Side-chain chemistry of a minibinder for an alligator NLRP3-like protein

How does a small helical protein grip a surface where oily side chains, charged groups and exposed loop backbone lie side by side? Burying nonpolar surface releases water, but a buried polar group needs a partner to replace the water it loses. The target that poses this problem is NACHT, LRR and PYD domains-containing protein 3-like isoform X4 from Alligator mississippiensis, possibly just one domain of it.

Target sequence: MSMDRRCADLESSLKHLGKAELKEFKVKLNKYKPQGGFQPVLWSELESADTLDIVRVLRGHFVEPYALQVAADIMALINKKDLESTLRQAHDLISIEAVQLR

Starting binder, 78 residues: SELLPLMMILVQAKKMSDEEDRELYRRAFKRQARYAERERREILANAEAYGEEEVREAARMLAELEEMMREMEEEENQ

Computed backbone of the complex, before any changes:
């Protein structure tokens, strides 16, 4: 299972956002307080970002699987429950794989 | 479990085909592992401030964490 498949989940979910919703996503991401060991995302990284830029930002700051959780949390905050569910399912699949491989 | 996120990072690191991505995952794992280790060692160092079960759980989690850190080191050498 490659990282490319997980990037496709992030990208496809973000592509479902309209222009206004993407702006809301950026605002929430800029204000997101990550768990210990991860750094917040600066507005300068998001202001002119397109969908692929945001995927790269999420991967660089949080790596998958945590990037999926962060994205899901933000989809919930902007009231996109279907996208939240998709991202949480992708995260949960990684969780199941991790348990099975141990 | 607090250690599940670390298990997930370790599993994903093994799947990365790009060395740059593997390095990102190794750094993330090491940061999170040090954070988890520090919190557990604080509990053990101040055991009187915590319940007996909390102290035992901290010790179990440190042992498990040390095993995962060895696994990550083995992946770095391959």
């Amino acid at each position: 299972m490659s990282m490319d498949r997980r990037c496709a989940d992030l990208e496809s979910s973000l592509k479902h956002l309209g222009k206004a919703e993407l702006k809301e996503f950026k605002v929430k991401l800029n204000k997101y307080k990550p768990q210990g060991g991860f750094q917040p995302v600066l507005w300068s990284e998001l202001e002119s970002a397109d969908t692929l830029d945001i995927v790269r930002v999420l991967r660089g700051h949080f790596v998958e699987p945590y990037a999926l959780q962060v994205a899901a949390d933000i989809m919930a905050l902007i009231n996109k429950k279907d996208l939240e569910s998709t991202l949480r399912q992708a995260h949960d699949l990684i969780s199941i794989e991790a348990v099975q491989l141990r | 479990s607090e250690l599940l996120p670390l298990m997930m990072i370790l599993v994903q690191a093994k799947k990365m085909s790009d060395e740059e991505d593997r390095e990102l995952y190794r750094r993330a794992f090491k940061r999170q592992a040090r954070y988890a280790e520090r919190e557990r060692r604080e509990i053990l160092a101040n055991a009187e401030a915590y319940g007996e079960e909390e102290v035992r759980e901290a010790a179990r989690m440190l042992a498990e964490l040390e095993e995962m850190m060895r696994e990550m080191e083995e992946e770095e050498n391959q």

Every structure and outcome here is a computed prediction, and none comes from an experiment. Each variant is made from, and compared with, the best design so far, called the incumbent. Replacements always refer to the binder. The starting design has no reliable placement on the target.

1. Problem: What does M61E, which puts a charge in place of a nonpolar side chain in helix 3, do to predicted binding? Solution: Essentially nothing, and the starting design remains the incumbent. Neither version docks convincingly, so no contact explains the tolerance.

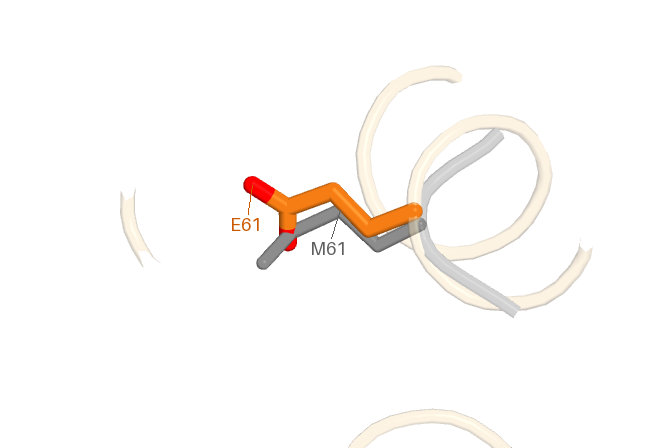
M61E, with no target residue near enough to draw; close-ups show the old side chain in gray, the new in orange and target residues in blue. Each close-up shows one of several predicted models, with close polar atoms joined by dashes; the discussion ignores those that don't recur across predictions.

2. Problem: How does Y25F in helix 2 fare? Solution: It is disfavored by the calculation. Phenylalanine keeps the ring and loses only the hydroxyl, which suggests a useful hydrogen bond, although neither model is reliable enough to identify a partner.

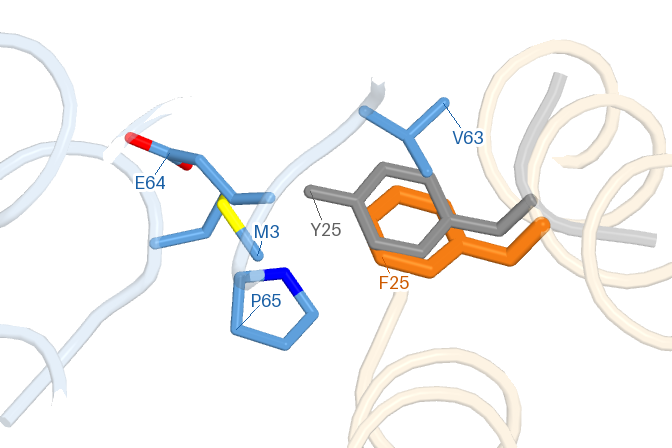
Y25F with target M3, V63, E64 and P65.

3. Problem: What follows when E67I trades an acid for a branched hydrocarbon in helix 3? Solution: The predicted effect is neutral, and the incumbent stays. The isoleucine finds no consistent partner on the target, so its nonpolar surface presumably goes unused.

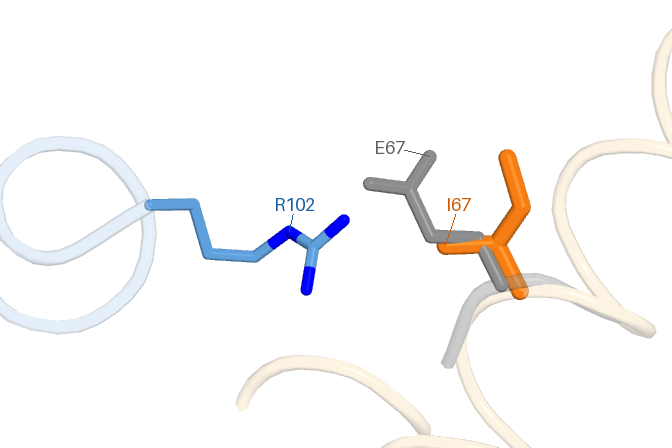
E67I with target R102.

4. Problem: Helix 1 receives L4E and Q12S together, with what result? Solution: The pair is predicted to impair binding. Charging a nonpolar position or shortening a polar side chain could each be costly, but the placement is uncertain and the two effects cannot be separated.

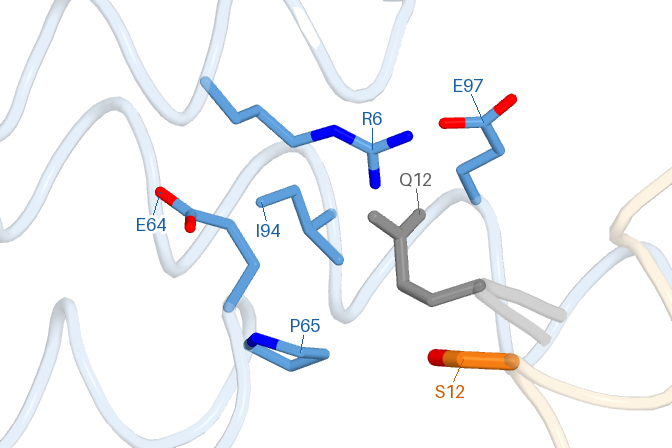
Q12S with target R6, E64, P65, I94 and E97.

5. Problem: Where does D21A in helix 2 leave the design? Solution: It is inferior by the score. Alanine generally suits a helix better than aspartate, so the loss hints at a role for the carboxylate, though no dependable contacts confirm one here.

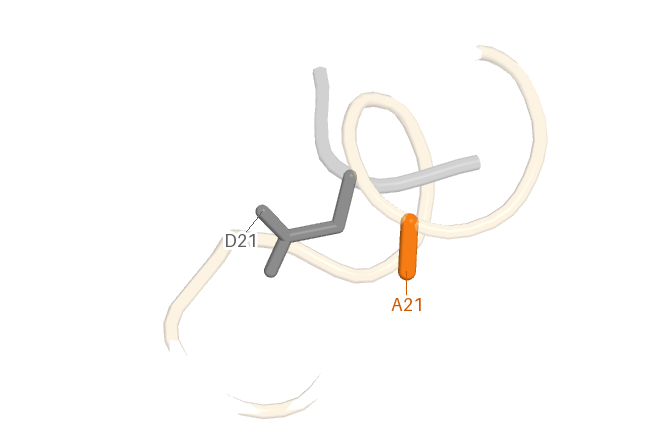
D21A, with the old binder laid onto the new pose and no target residue near enough to draw.

6. Problem: What happens when Q12N shortens a helix 1 side chain by one methylene? Solution: The predicted effect is negative. Because the amide survives, reach may matter, or asparagine's weaker preference for helices. The docking is too uncertain to decide.

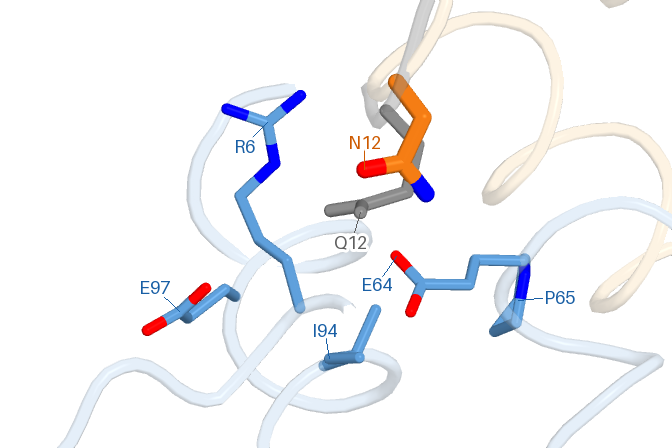
Q12N with target R6, E64, P65, I94 and E97.

7. Problem: How is E64I, in the binder's helix 3, judged? Solution: The calculation disfavors it. The glutamate may help the binder's own fold or charge balance, but without a settled complex the cause stays open.

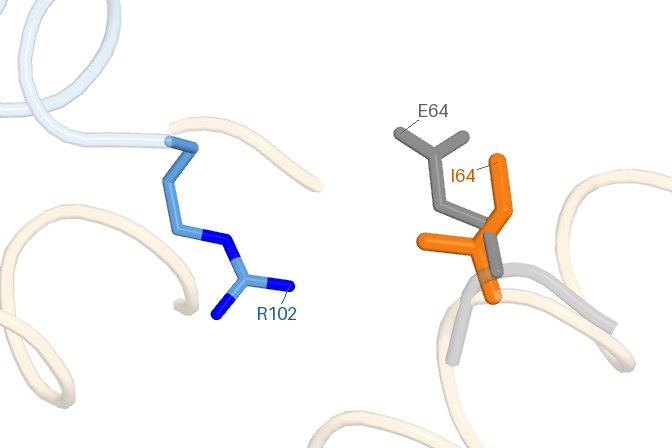
Binder replacement E64I with target R102.

8. Problem: What comes of turning an amide into an acid with Q32E in helix 2? Solution: Predicted binding is about unchanged, and the replacement is set aside. The two side chains are similar in shape, and neither gives the binder a definite position on the target.

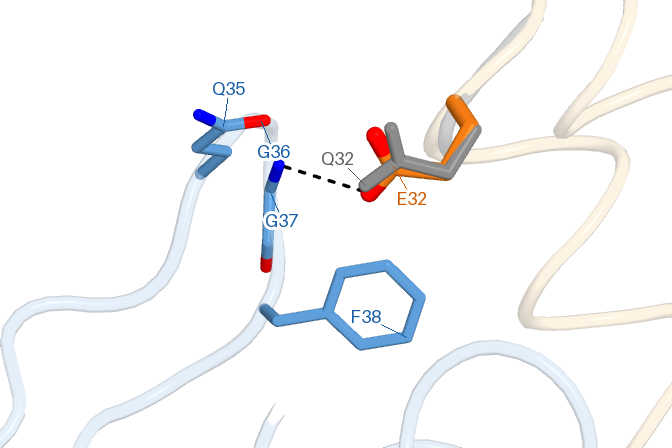
Q32E with target Q35, G36, G37 and F38.

9. Problem: How does E74A, near the end of helix 3, compare with the incumbent? Solution: It is level by the score and is not adopted. The alanine makes no lasting contact with the target, consistent with a position that contributes little.

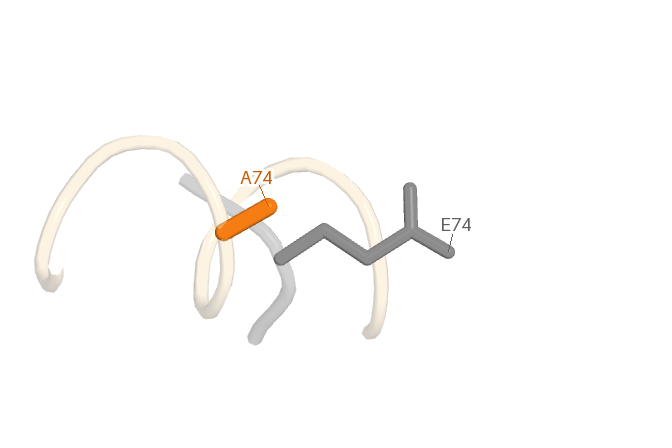
E74A, with no target residue near enough to draw.

10. Problem: What if E67A trims that helix 3 glutamate to a methyl group? Solution: The calculation is indifferent. The docking remains unresolved, but alanine now joins isoleucine in suggesting that this charge is dispensable.

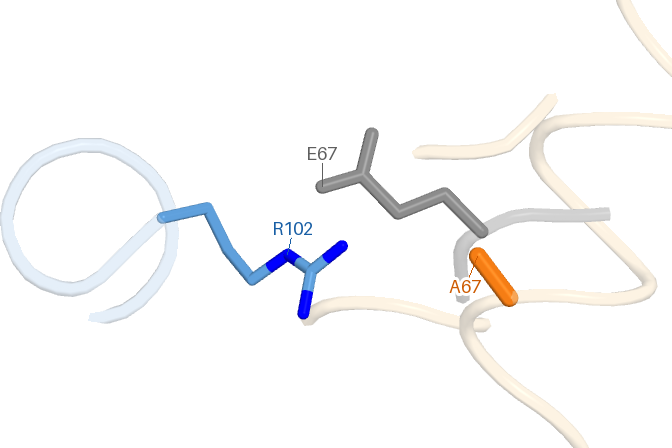
E67A with target R102.

11. Problem: What is the combined effect of K15E in helix 1 and D21A in helix 2? Solution: They are predicted to impair binding. D21A is already unfavorable alone, so the charge reversal at position 15 cannot be assigned the blame. No trustworthy contacts clarify its share.

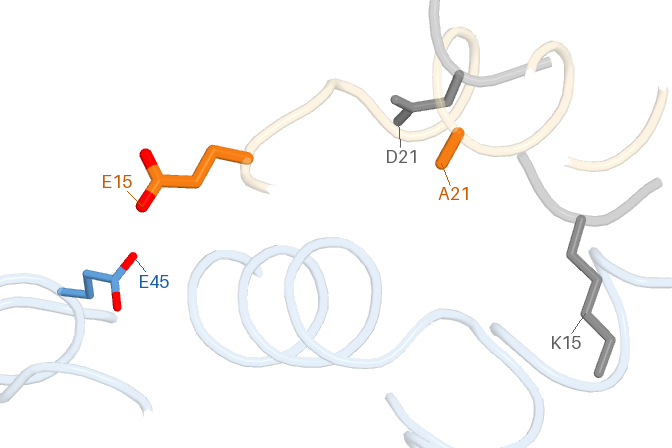
K15E and D21A with target E45, the old binder laid onto the new pose.

12. Problem: How does E67D, keeping the charge on a shorter stem in helix 3, perform? Solution: The predicted effect is negligible, and the binder still has no clear placement. Three quite different replacements have now made little difference at this position.

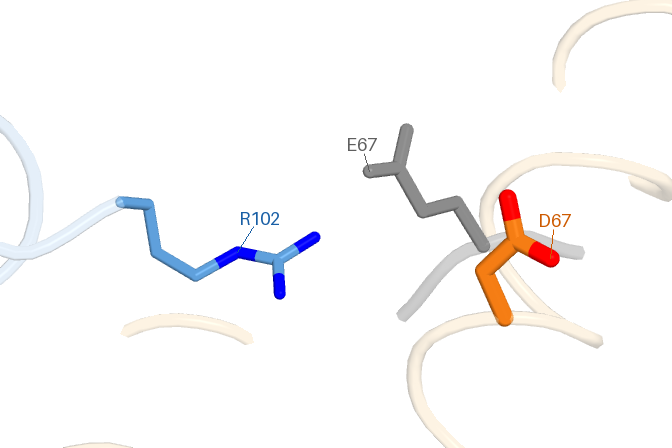
E67D with target R102.

13. Problem: What results from pairing L24A with Y25F in helix 2? Solution: The variant is inferior by the score. Losing the tyrosine hydroxyl may be enough to explain this, as in variant 2. With the complex unresolved, any further cost of shrinking the leucine is unknown.

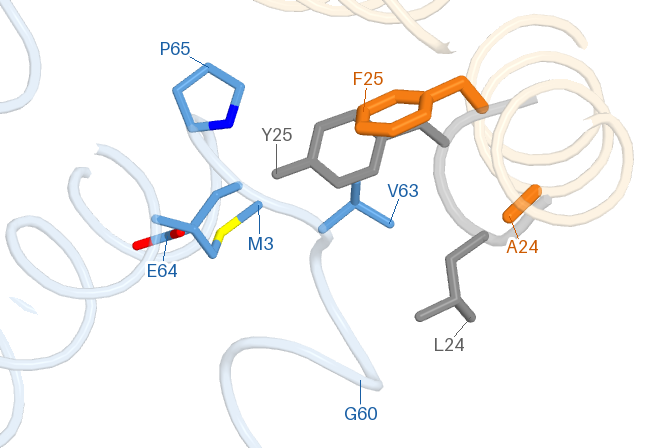
L24A and Y25F with target M3, G60, V63, E64 and P65.

14. Problem: What does the calculation make of M7D in helix 1? Solution: It is disfavored, and the starting design is still the incumbent. Aspartate is costly to bury and a poor helix former compared with methionine. Either property could matter, since no firm contacts distinguish them.

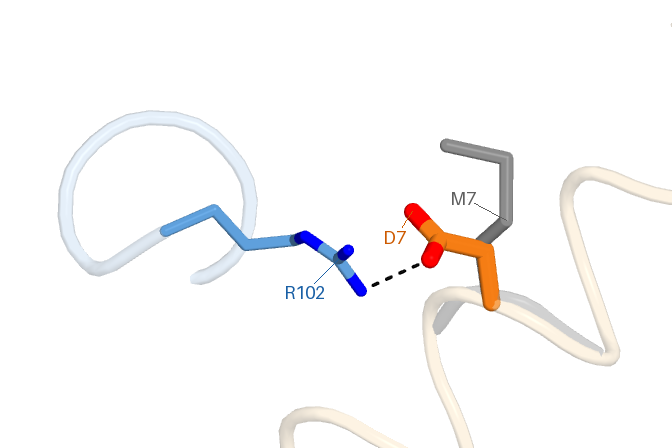
M7D with target R102, the old binder laid onto the new pose.

15. Problem: How do E2T in helix 1 and M16L in the following loop fare together? Solution: They are predicted to improve binding, and both enter the new incumbent. The binder now has a credible placement, with its L16 resting against target M3, while its T2 has no persistent target contact. Leucine is less flexible than methionine and may make a better-defined nonpolar contact. Neither replacement is tested alone, however, so the credit belongs to the pair.

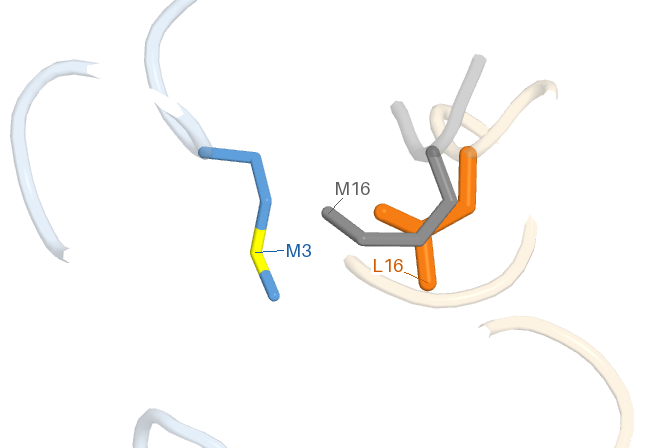
M16L with target M3.

16. Problem: What does the same exchange do in helix 1, as M8L? Solution: The predicted effect is negative, and methionine stays. In the incumbent, M8 nestles among target P65, H91, I94 and S95, whereas with leucine the complex becomes uncertain again. A long, unbranched side chain probably adapts to this cluster in a way that a forked one cannot, despite their similar hydrophobicity.

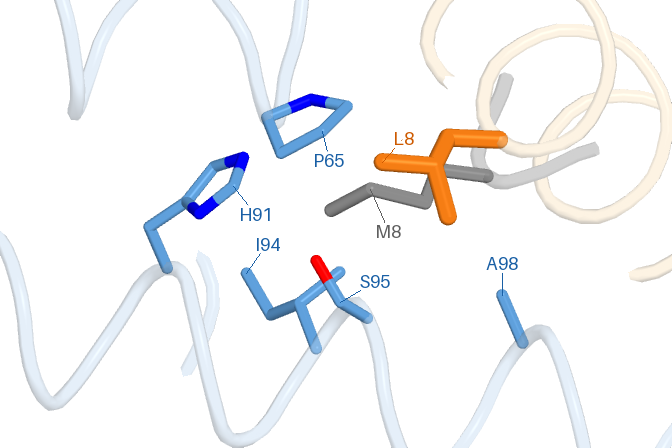
M8L with target P65, H91, I94, S95 and A98.

17. Problem: What is the outcome of P5L, early in helix 1? Solution: It is strongly favored by the calculation and becomes the incumbent. The proline has no consistent target contact, but leucine reaches the aromatic rings of target F38 and Y66. Elsewhere, binder M8 gains contact with target A98, while binder D21 loses a salt bridge to target R59. Covering the aromatic patch plausibly outweighs that loss, and restoring the backbone NH that proline lacks may also steady the helix.

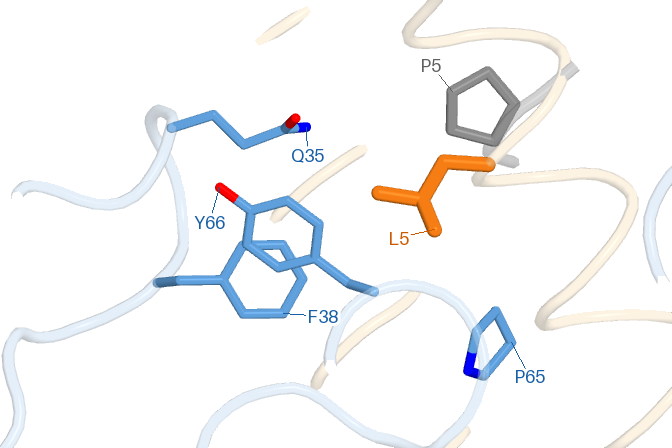
P5L with target Q35, F38, P65 and Y66.

18. Problem: How does Q32T in helix 2 compare? Solution: It is superior by the score and is carried forward. The glutamine forms hydrogen bonds to target Q35 and the backbone of target G36, and also leans on target F38. Threonine keeps only the F38 contact. Meanwhile, binder Q12 gains a hydrogen bond to target E64, binder K15 forms a backbone-to-backbone hydrogen bond with target M1, and binder D21 meets target M3. The shorter side chain may let the whole binder settle more favorably, trading local bonds for distant ones.

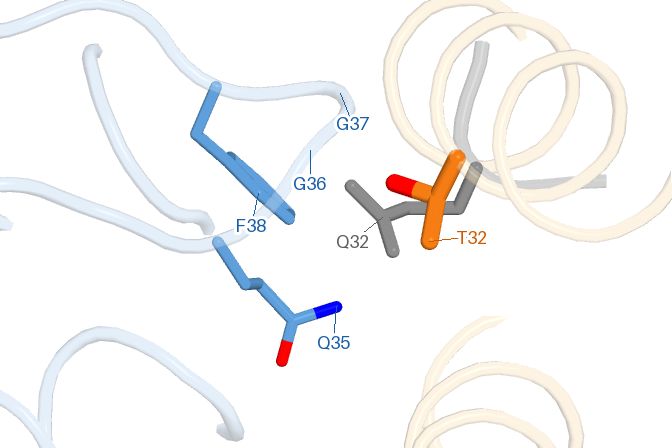
Q32T with target Q35, G36, G37 and F38.

19. Problem: What happens when helix 2 takes both Y25W and R31V? Solution: They are predicted to impair binding severely, and the incumbent stands. Binder Y25 lies against target M3, V63 and P65 and hydrogen-bonds to the backbone of target E64. Binder R31 touches target G37 and bonds to its backbone. After the replacements, no reliable placement remains. Tryptophan is bulkier and lacks the hydroxyl, while valine has neither arginine's reach nor its side-chain donors, so either or both could be responsible.

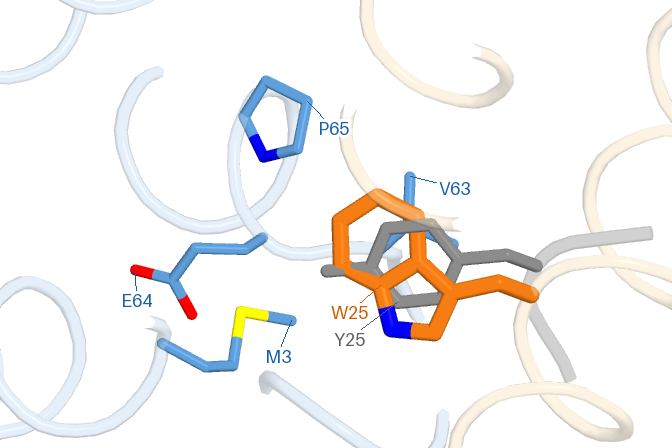
Y25W with target M3, V63, E64 and P65.

The best design overall is variant 18, carrying E2T, P5L, M16L and Q32T. It is far superior to the start by the score, and its interface is modelled with confidence.

Final sequence: STLLLLMMILVQAKKLSDEEDRELYRRAFKRTARYAERERREILANAEAYGEEEVREAARMLAELEEMMREMEEEENQ

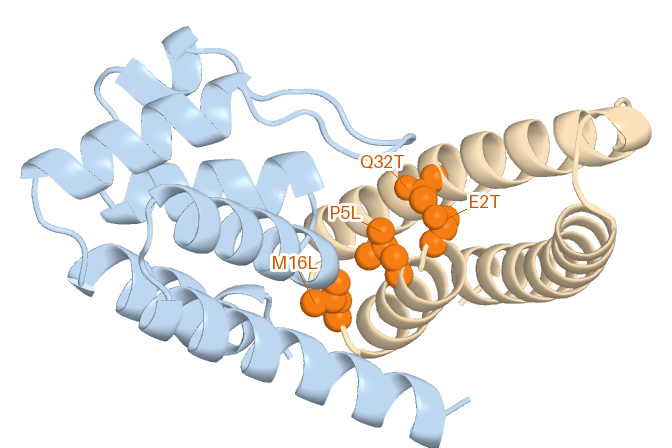
The final complex, with the target in pale blue, the binder in pale orange and side chains that differ from the start as orange spheres.

What, then, does this target want? The predictions favor a largely nonpolar face on helix 1. Leucine at binder position 5 covers target F38, P65 and Y66, and flexible methionine at position 8 fits among target P65, H91, I94, S95 and A98. Binder L4, M7, I9 and V11 extend this face, and L16 in the loop meets target M3. Binder M7 lies against target A98, V99 and R102, a largely nonpolar setting that may explain the result with aspartate.

Polar groups appear to need the reach to find their partners. Binder Q12 bonds to target E64, and binder K15 forms a salt bridge with target E97. On helix 2, the predictions favor tyrosine at 25, for both its ring and its hydroxyl, and compact threonine at 32 against target F38. Binder L24 and A28 cover target V63, while binder R31 and Y35 engage the target's glycine-rich loop, although none of these four is tested alone. Helix 3 contributes less, meeting target R102 through binder M68 and E71. The replacements tried at binder positions 61, 67 and 74 are neutral, though only tested in the uncertain starting complex.

The predictions argue against an acid at binder position 7, leucine at 8, a shorter side chain at 12, alanine at 21, loss of the tyrosine at 25 and, for reasons the contacts leave unexplained, isoleucine at 64. They favor well-fitted nonpolar contact across helices 1 and 2, even when an individual salt bridge or hydrogen bond is given up along the way.